Side-chain recognition between a minibinder and a DUF3718 protein

The target, a DUF3718 domain-containing protein from Pseudoalteromonas: MKVLSFMFVLFLCFNADASGTVKTKIKSLWVNDLGADVVYLEPETPFQSVCNSNGSKYFIIHLDRKNMSEVYSMALAAYMSDMEVNVGGKNECSGTNEVLRYMYLKR

The starting minibinder, 76 residues long: MSESEERMEEKLEEQLNGLKSLRAKERALRNALRFLEGDIRSNPSPTYELAYRIARSFYRSVKREIRRRRRRRRRR

Backbone model:
Amino acid sequence: MKVLSFMFVLFLCFNADASGTVKTKIKSLWVNDLGADVVYLEPETPFQSVCNSNGSKYFIIHLDRKNMSEVYSMALAAYMSDMEVNVGGKNECSGTNEVLRYMYLKR
Amino acid sequence: MSESEERMEEKLEEQLNGLKSLRAKERALRNALRFLEGDIRSNPSPTYELAYRIARSFYRSVKREIRRRRRRRRRR
Repeated sequence: MKVLSFMFVLFLCFNADASGTVKTKIKSLWVNDLGADVVYLEPETPFQSVCNSNGSKYFIIHLDRKNMSEVYSMALAAYMSDMEVNVGGKNECSGTNEVLRYMYLKR
Repeated sequence: MSESEERMEEKLEEQLNGLKSLRAKERALRNALRFLEGDIRSNPSPTYELAYRIARSFYRSVKREIRRRRRRRRRR
């Protein structure tokens, strides 16, 4: 019983370190072009993240990384047309926010 | 102008105002148009078509300003 509970708790903690895919409309999109080339993408509600135990507010898009300018343009298109997006994190933190790994539009 | 169209314009303007260079605006708009065009082809929608028209209008305006600044620089 105690061994099974311990293994179950470890399994839950291990899964809690991954953000998974967040399906959401974009509540806000913020561009910071002041030398960092960063976009802040806010889902409708805070999402579970290793970067903040109370949930992260933003995914961070580093525009200078491979494919990220394309990802930002997808986010822009979805934001203005109120599309749902699917967003995954990289388990990399920028303060209390998680760096975006991927995004795709729901079909 | 509909409320939906006004909202789309506001969202797009907000984003472009956050991009400091005309080249950044042009790049963002060009790529956004490609995504909207792709979505229109696979899943046609009046909403996506409206978003495409609005983005194209801003894109043409940005390109016009880029060309205007190039002409001024060449004269000097």

The site centred on a target helix running from S69 to S81, where small S73 and A77 lay among the larger Y72, M74, L76, Y79 and M80. Target residues L29 to D33 flanked one side, and M83, L105 and R107 the other. The binder met this surface with three helices and their connecting loops.

All structures and outcomes here were computed rather than measured, so even plausible effects on binding remain predictions. Each round made one or more swaps in the parent, the best design up to that point, and was compared with it. Swaps always name binder residues.

Round 1. K11Y ranked far lower than the parent. In helix 1, the lysine had lain against target Y79 and M80 and donated a hydrogen bond to the Y79 backbone. With tyrosine, the binder could not be placed reliably. A rigid ring probably could not copy the lysine's flexible reach.

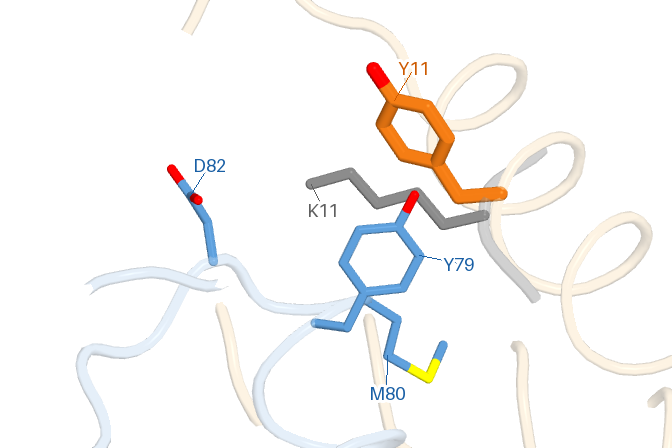
K11Y laid onto the parent's pose, with the old side chain in gray, the new one in orange and target Y79, M80 and D82 in blue. Each close-up shows one of several predicted models, with close polar atoms joined by dashes; the text goes by what most predictions agree on, which may be fewer bonds.

Round 2. Q15I also ranked far lower. This helix 1 glutamine had hydrogen-bonded to target Y72 and the L29 backbone while touching L29, L76 and Y79. The variant had no dependable pose. Isoleucine lacks the amide and branches close to the backbone, so either lost bonds or awkward shape could have mattered.

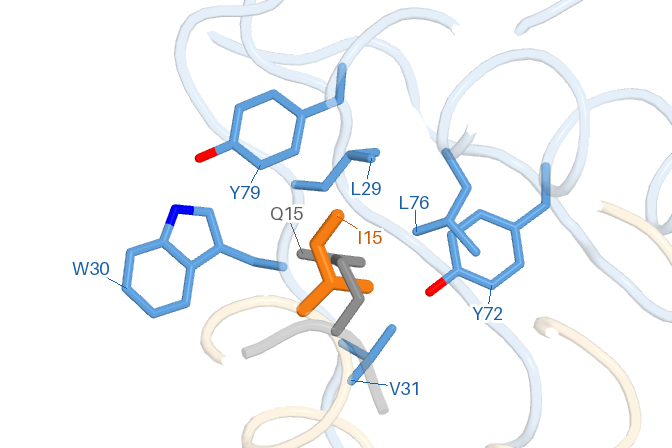
Q15I beside target L29, Y72, L76 and Y79.

Round 3. With M8R, the design ranked much lower. The methionine in helix 1 had rested on target M80, and its replacement left the binding mode uncertain. A charged guanidinium group was presumably a poor partner for that nonpolar side chain.

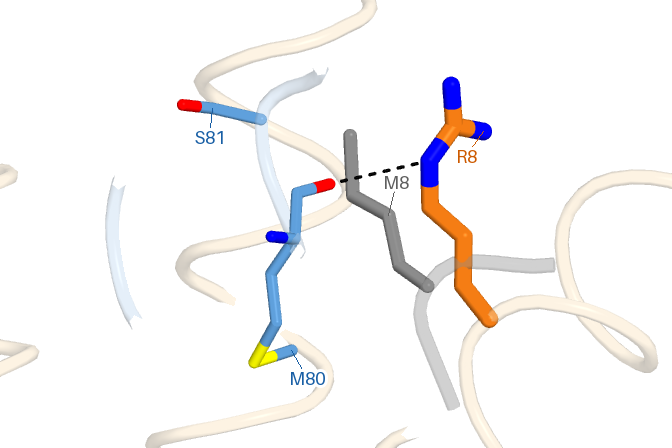
M8R near target M80 and S81.

Round 4. F35L ranked far below the parent. From helix 2, the phenyl ring had covered target E70, S73 and M74, whereas leucine gave no convincing complex. Both residues are hydrophobic, which suggested that the ring's breadth or flatness counted.

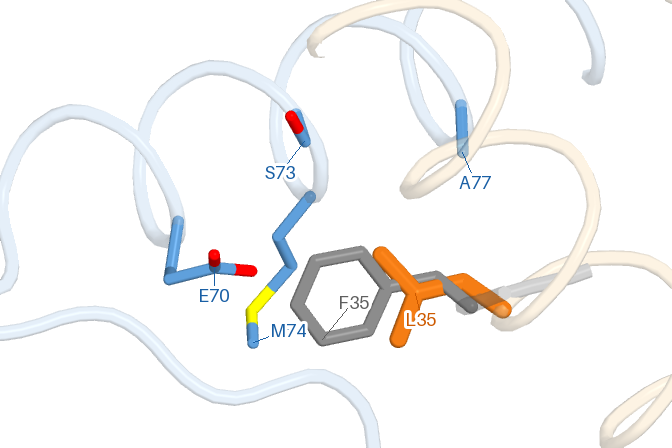
F35L with target E70, S73, M74 and A77.

Round 5. The L36G variant ranked much lower. The leucine had touched target A77, and without it the binder found no settled placement. Glycine removes the side chain and tends to destabilize helices, so the cost may have fallen on the interface, on helix 2, or on both.

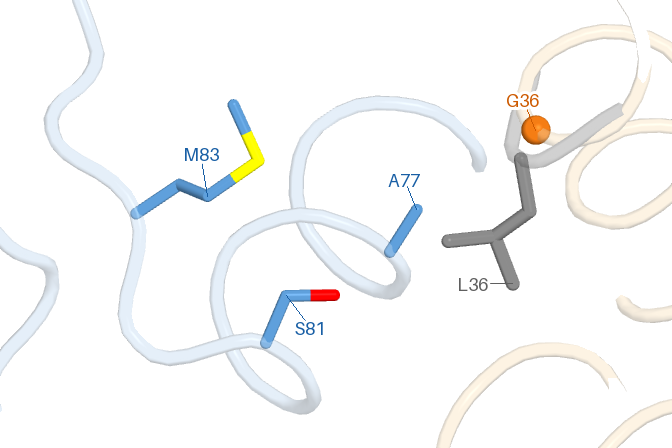
L36G near target A77, S81 and M83.

Round 6. L19F ranked far lower. In the loop after helix 1, phenylalanine met target V31 and Y72 just as leucine had, while binder N31 lost its contact with target S73. These small differences did not explain so large a drop.

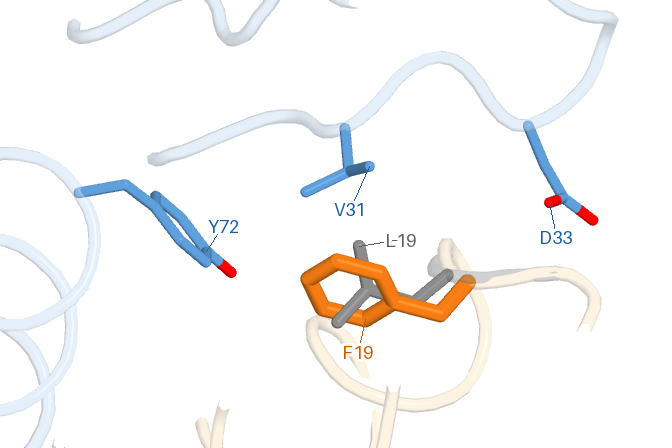
L19F beside target V31, D33 and Y72.

Round 7. A28G placed the design far lower. The alanine's backbone had hydrogen-bonded to target S73, and the variant lacked a reliable pose. Glycine can form the same bond, so added flexibility in helix 2 was a likelier cause than a missing polar group.

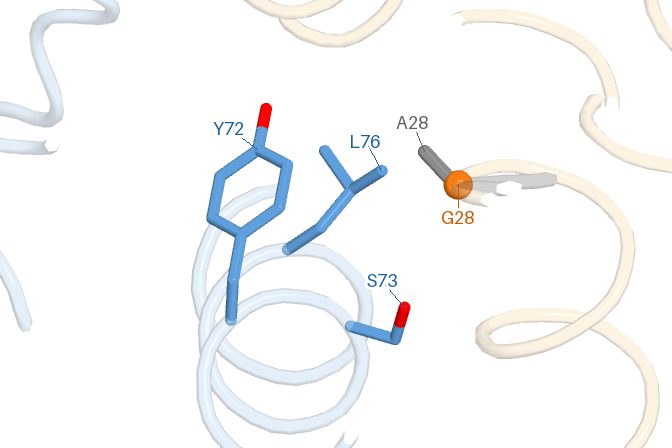
A28G laid onto the parent's pose, with target Y72, S73 and L76.

Round 8. R27S+N31S+A32V, all in helix 2, ranked lower. Valine settled against target S73 and L76, which alanine had only grazed. Both serines made less contact with S73 than the residues they replaced, and binder F35 traded S73 for target A77 and L105. The loss could not be assigned to any one swap.

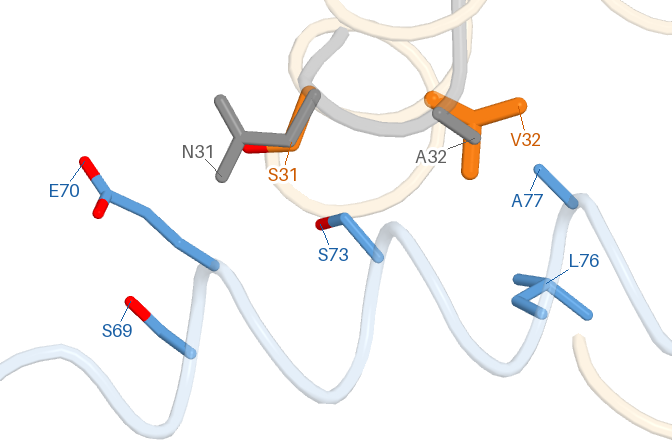
A32V and N31S with target E70, S73, L76 and A77.

Round 9. K20E+S42I+Y48W ranked lower too. In helix 3, tryptophan kept the tyrosine's contacts with target S81 and M83 and added A77 and L105. However, glutamate only brushed target D33, where lysine had rested, and isoleucine lost a faint contact with target R107. Binder N31 and F35 both left target S73, with F35 gaining A77 and L105. Repulsion between the two acids may have contributed, though no swap was isolated.

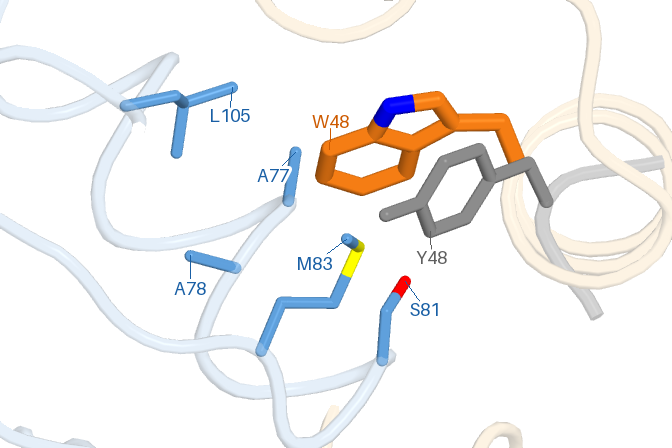
Y48W among target A77, S81, M83 and L105.

Round 10. A32F ranked far higher and became the parent. Alanine had scarcely reached target S73, L76 and A77; phenylalanine lay against all three and M80 as well. Binder F35 and Y48 gained contact with A77, while binder L36 lost it, Q15 left target Y79 and N31 left S73. The ring probably filled a hollow above the small S73 and A77 side chains, burying the neighbouring nonpolar surface.

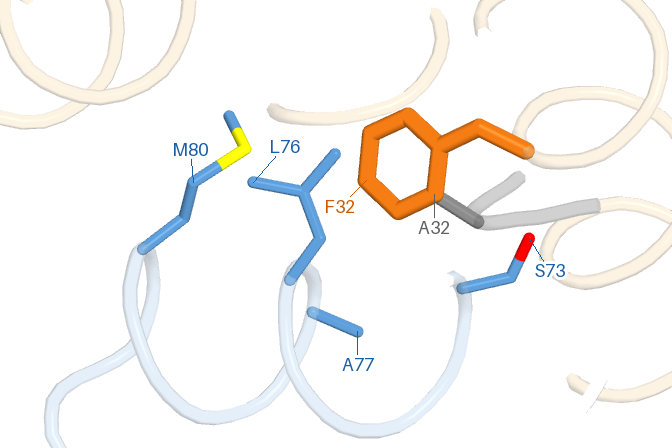
A32F with target S73, L76, A77 and M80.

Round 11. Against this new parent, G18R ranked lower. The loop glycine had skimmed target V31 and D33. Arginine instead reached target W30, and binder F35 lost contact with target A77. The added contact may not have repaid the loss of glycine's backbone freedom.

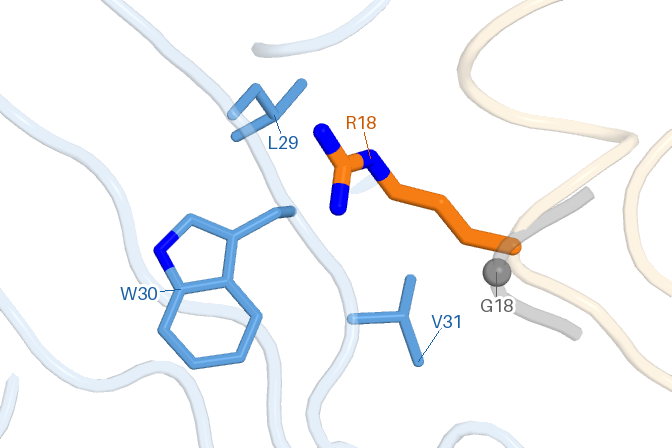
G18R beside target L29, W30 and V31.

Round 12. Q15A ranked about level with the parent and was not kept. Alanine gave up the hydrogen bond to target L29 and the contact with L76, but still touched L29 and made a backbone hydrogen bond with Y72. Binder A51 gained contact with target M80. The amide thus seemed dispensable, at least with F32 present, hinting that isoleucine's earlier problem had been shape.

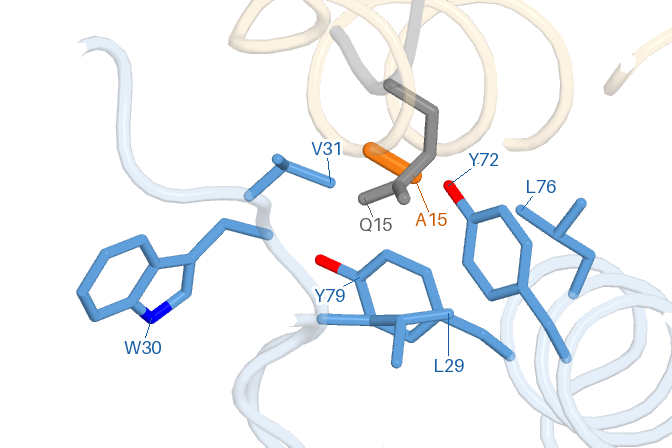
Q15A near target L29, Y72, L76 and Y79.

Round 13. N43D left the rank essentially unchanged, and the parent stood. The loop asparagine had made only glancing contact with target R107, and aspartate made no lasting contact at all. Placing an acid near an arginine was not enough to create a salt bridge.

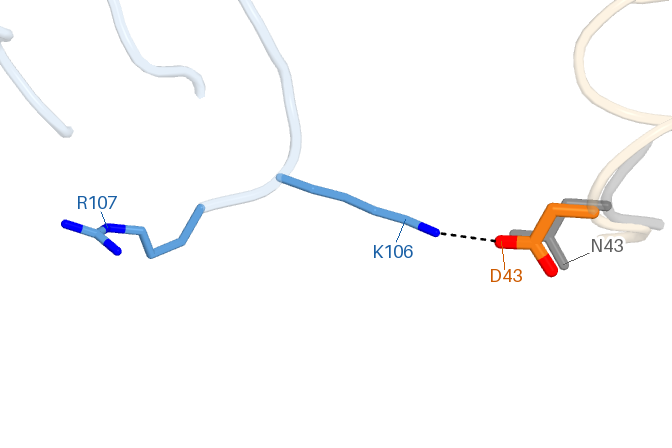
N43D near target K106 and R107.

Round 14. Q15A+A24L+F35Y ranked higher, and all three swaps joined A32F in the parent. A15 now touched target Y79 in place of the glutamine's partners, while position 24 had no steady target contact before or after. Y35 kept the ring on target S73 and M74 but no longer met A77. Binder N43 and Y48 both gained contact with target R107, N43 adding a backbone hydrogen bond. Since Q15A alone had been neutral, the gain probably involved one or both of the other swaps.

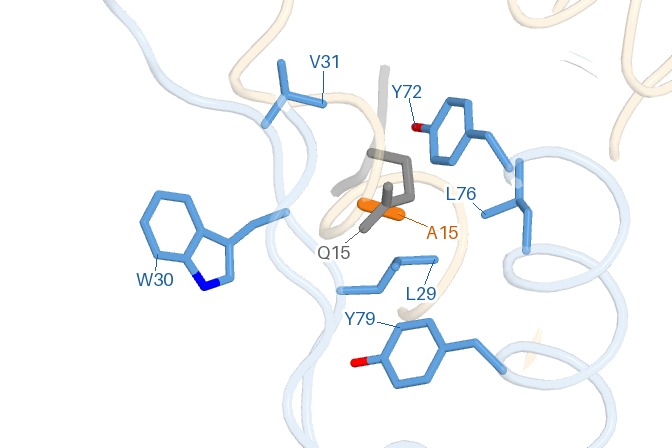
Q15A with target L29, V31, Y72, L76 and Y79.

Round 15. L19Q ranked far lower. The leucine had sat on target V31, and glutamine left the complex poorly defined. Taken with L19F, this suggested that the position needed both nonpolar character and something close to leucine's shape.

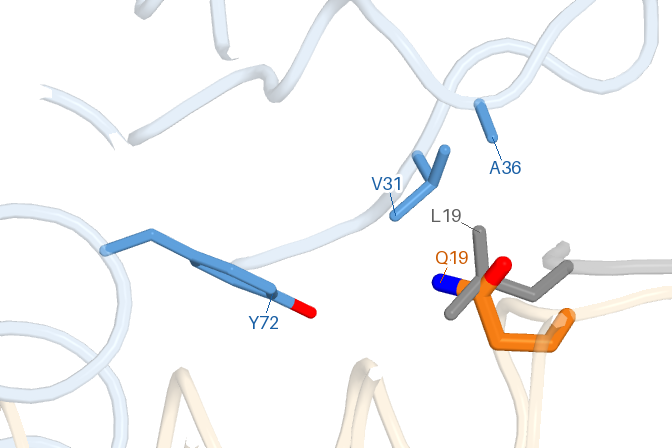
L19Q laid onto the parent's pose, with target V31, A36 and Y72.

Round 16. The helix 1 combination L12M+E14L+A15L ranked much lower, with no trustworthy pose. In the parent, L12 had covered target L76 and M80, E14 had hydrogen-bonded to target Y79, and A15 had touched that same tyrosine. Leucine could not supply the bond at 14 and may have crowded position 15, but the three effects were inseparable.

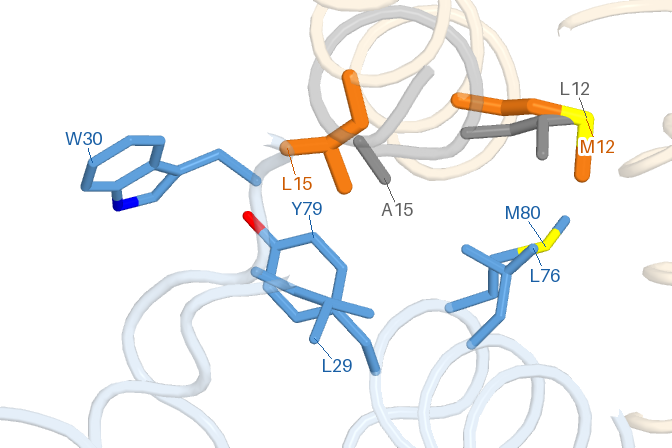
A15L and L12M laid onto the parent's pose, with target L29, L76, Y79 and M80.

Round 17. Y35L ranked far below the parent. The tyrosine had lain across target S73 and M74, and leucine again left the binder's placement in doubt. The same result in two different parents strengthened the case for an aromatic ring here.

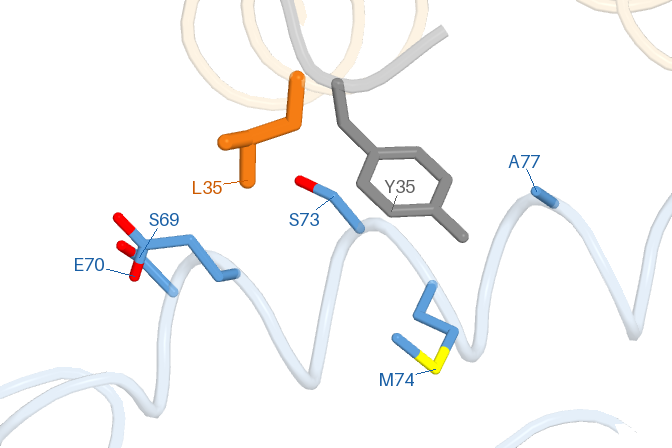
Y35L beside target E70, S73, M74 and A77.

Round 18. With Y48V, the design ranked far lower. Tyrosine had spanned target A77, S81, M83 and R107; valine held none of them, and binder N43 lost its backbone hydrogen bond with R107. The side chain was apparently too short to reach the target from helix 3.

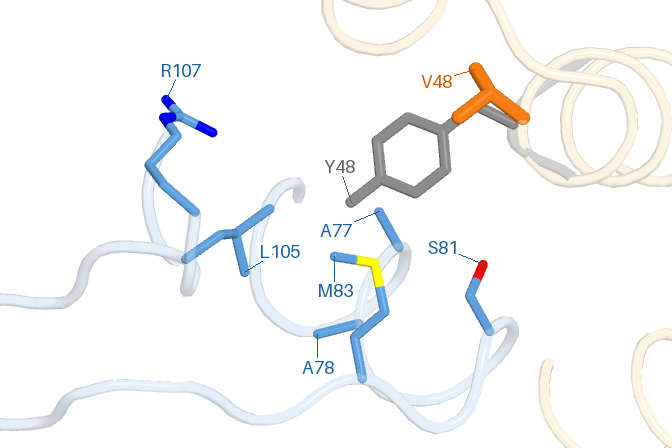
Y48V with target A77, S81, M83 and R107.

Round 19. E14K+G18E+I54F ranked much lower and yielded no reliable complex. The swaps replaced the glutamate that had bonded to target Y79, put an acid where glycine had grazed target V31, N32 and D33, and enlarged a helix 3 residue resting on target M80. A lost bond, charge repulsion or crowding could each have contributed.

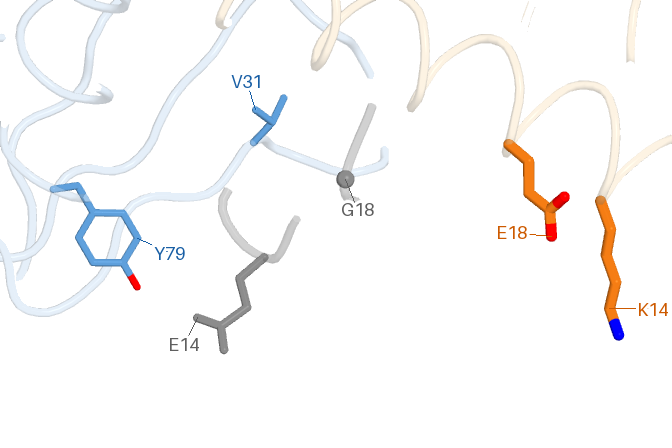
G18E and E14K laid onto the parent's pose, with target V31 and Y79.

The best design was that of round 14, carrying Q15A+A24L+A32F+F35Y. It ranked far higher than the start, and its interface was predicted with confidence.

Its sequence: MSESEERMEEKLEEALNGLKSLRLKERALRNFLRYLEGDIRSNPSPTYELAYRIARSFYRSVKREIRRRRRRRRRR

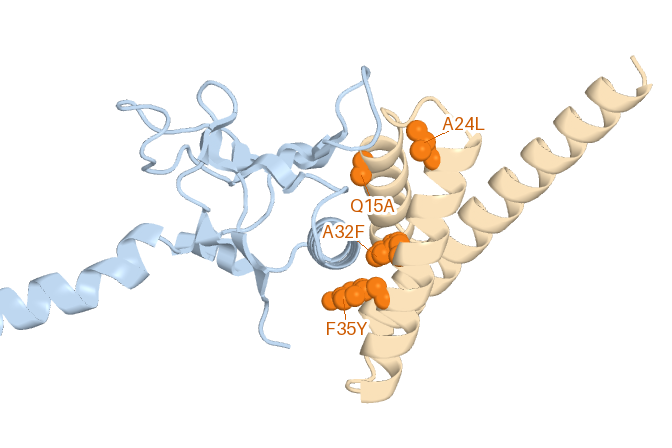
The whole final complex, with the target in pale blue, the binder in pale orange and the side chains that differ from the start as orange spheres.

The predictions favored three aromatic binder residues along the target helix. F32, the only swap to raise the rank by itself, covered target S73, L76, A77 and M80. Phenylalanine or tyrosine at 35 lay over target S73 and M74, and Y48 reached from A77 to R107. Around them, binder M8, L12, A51 and I54 gave target M80 nonpolar company, while L19 met target V31. Polar contacts completed the modelled interface: binder K11 with the target Y79 backbone and D82, binder E14 with Y79, and binder D39 and N43 with target R107. Alanine sufficed at binder position 15.

The predictions disfavored aliphatic replacements for the rings at 35 and 48, glycine at helical positions 28 and 36, arginine at 8 or 18, and tyrosine at 11. Neither an aromatic nor a polar substitute suited position 19, and bulky branched residues at 15 appeared only in designs that ranked far lower. Extra contacts alone did not ensure a higher rank; the clearest gain came from extending a small, barely engaged side chain onto the centre of the site.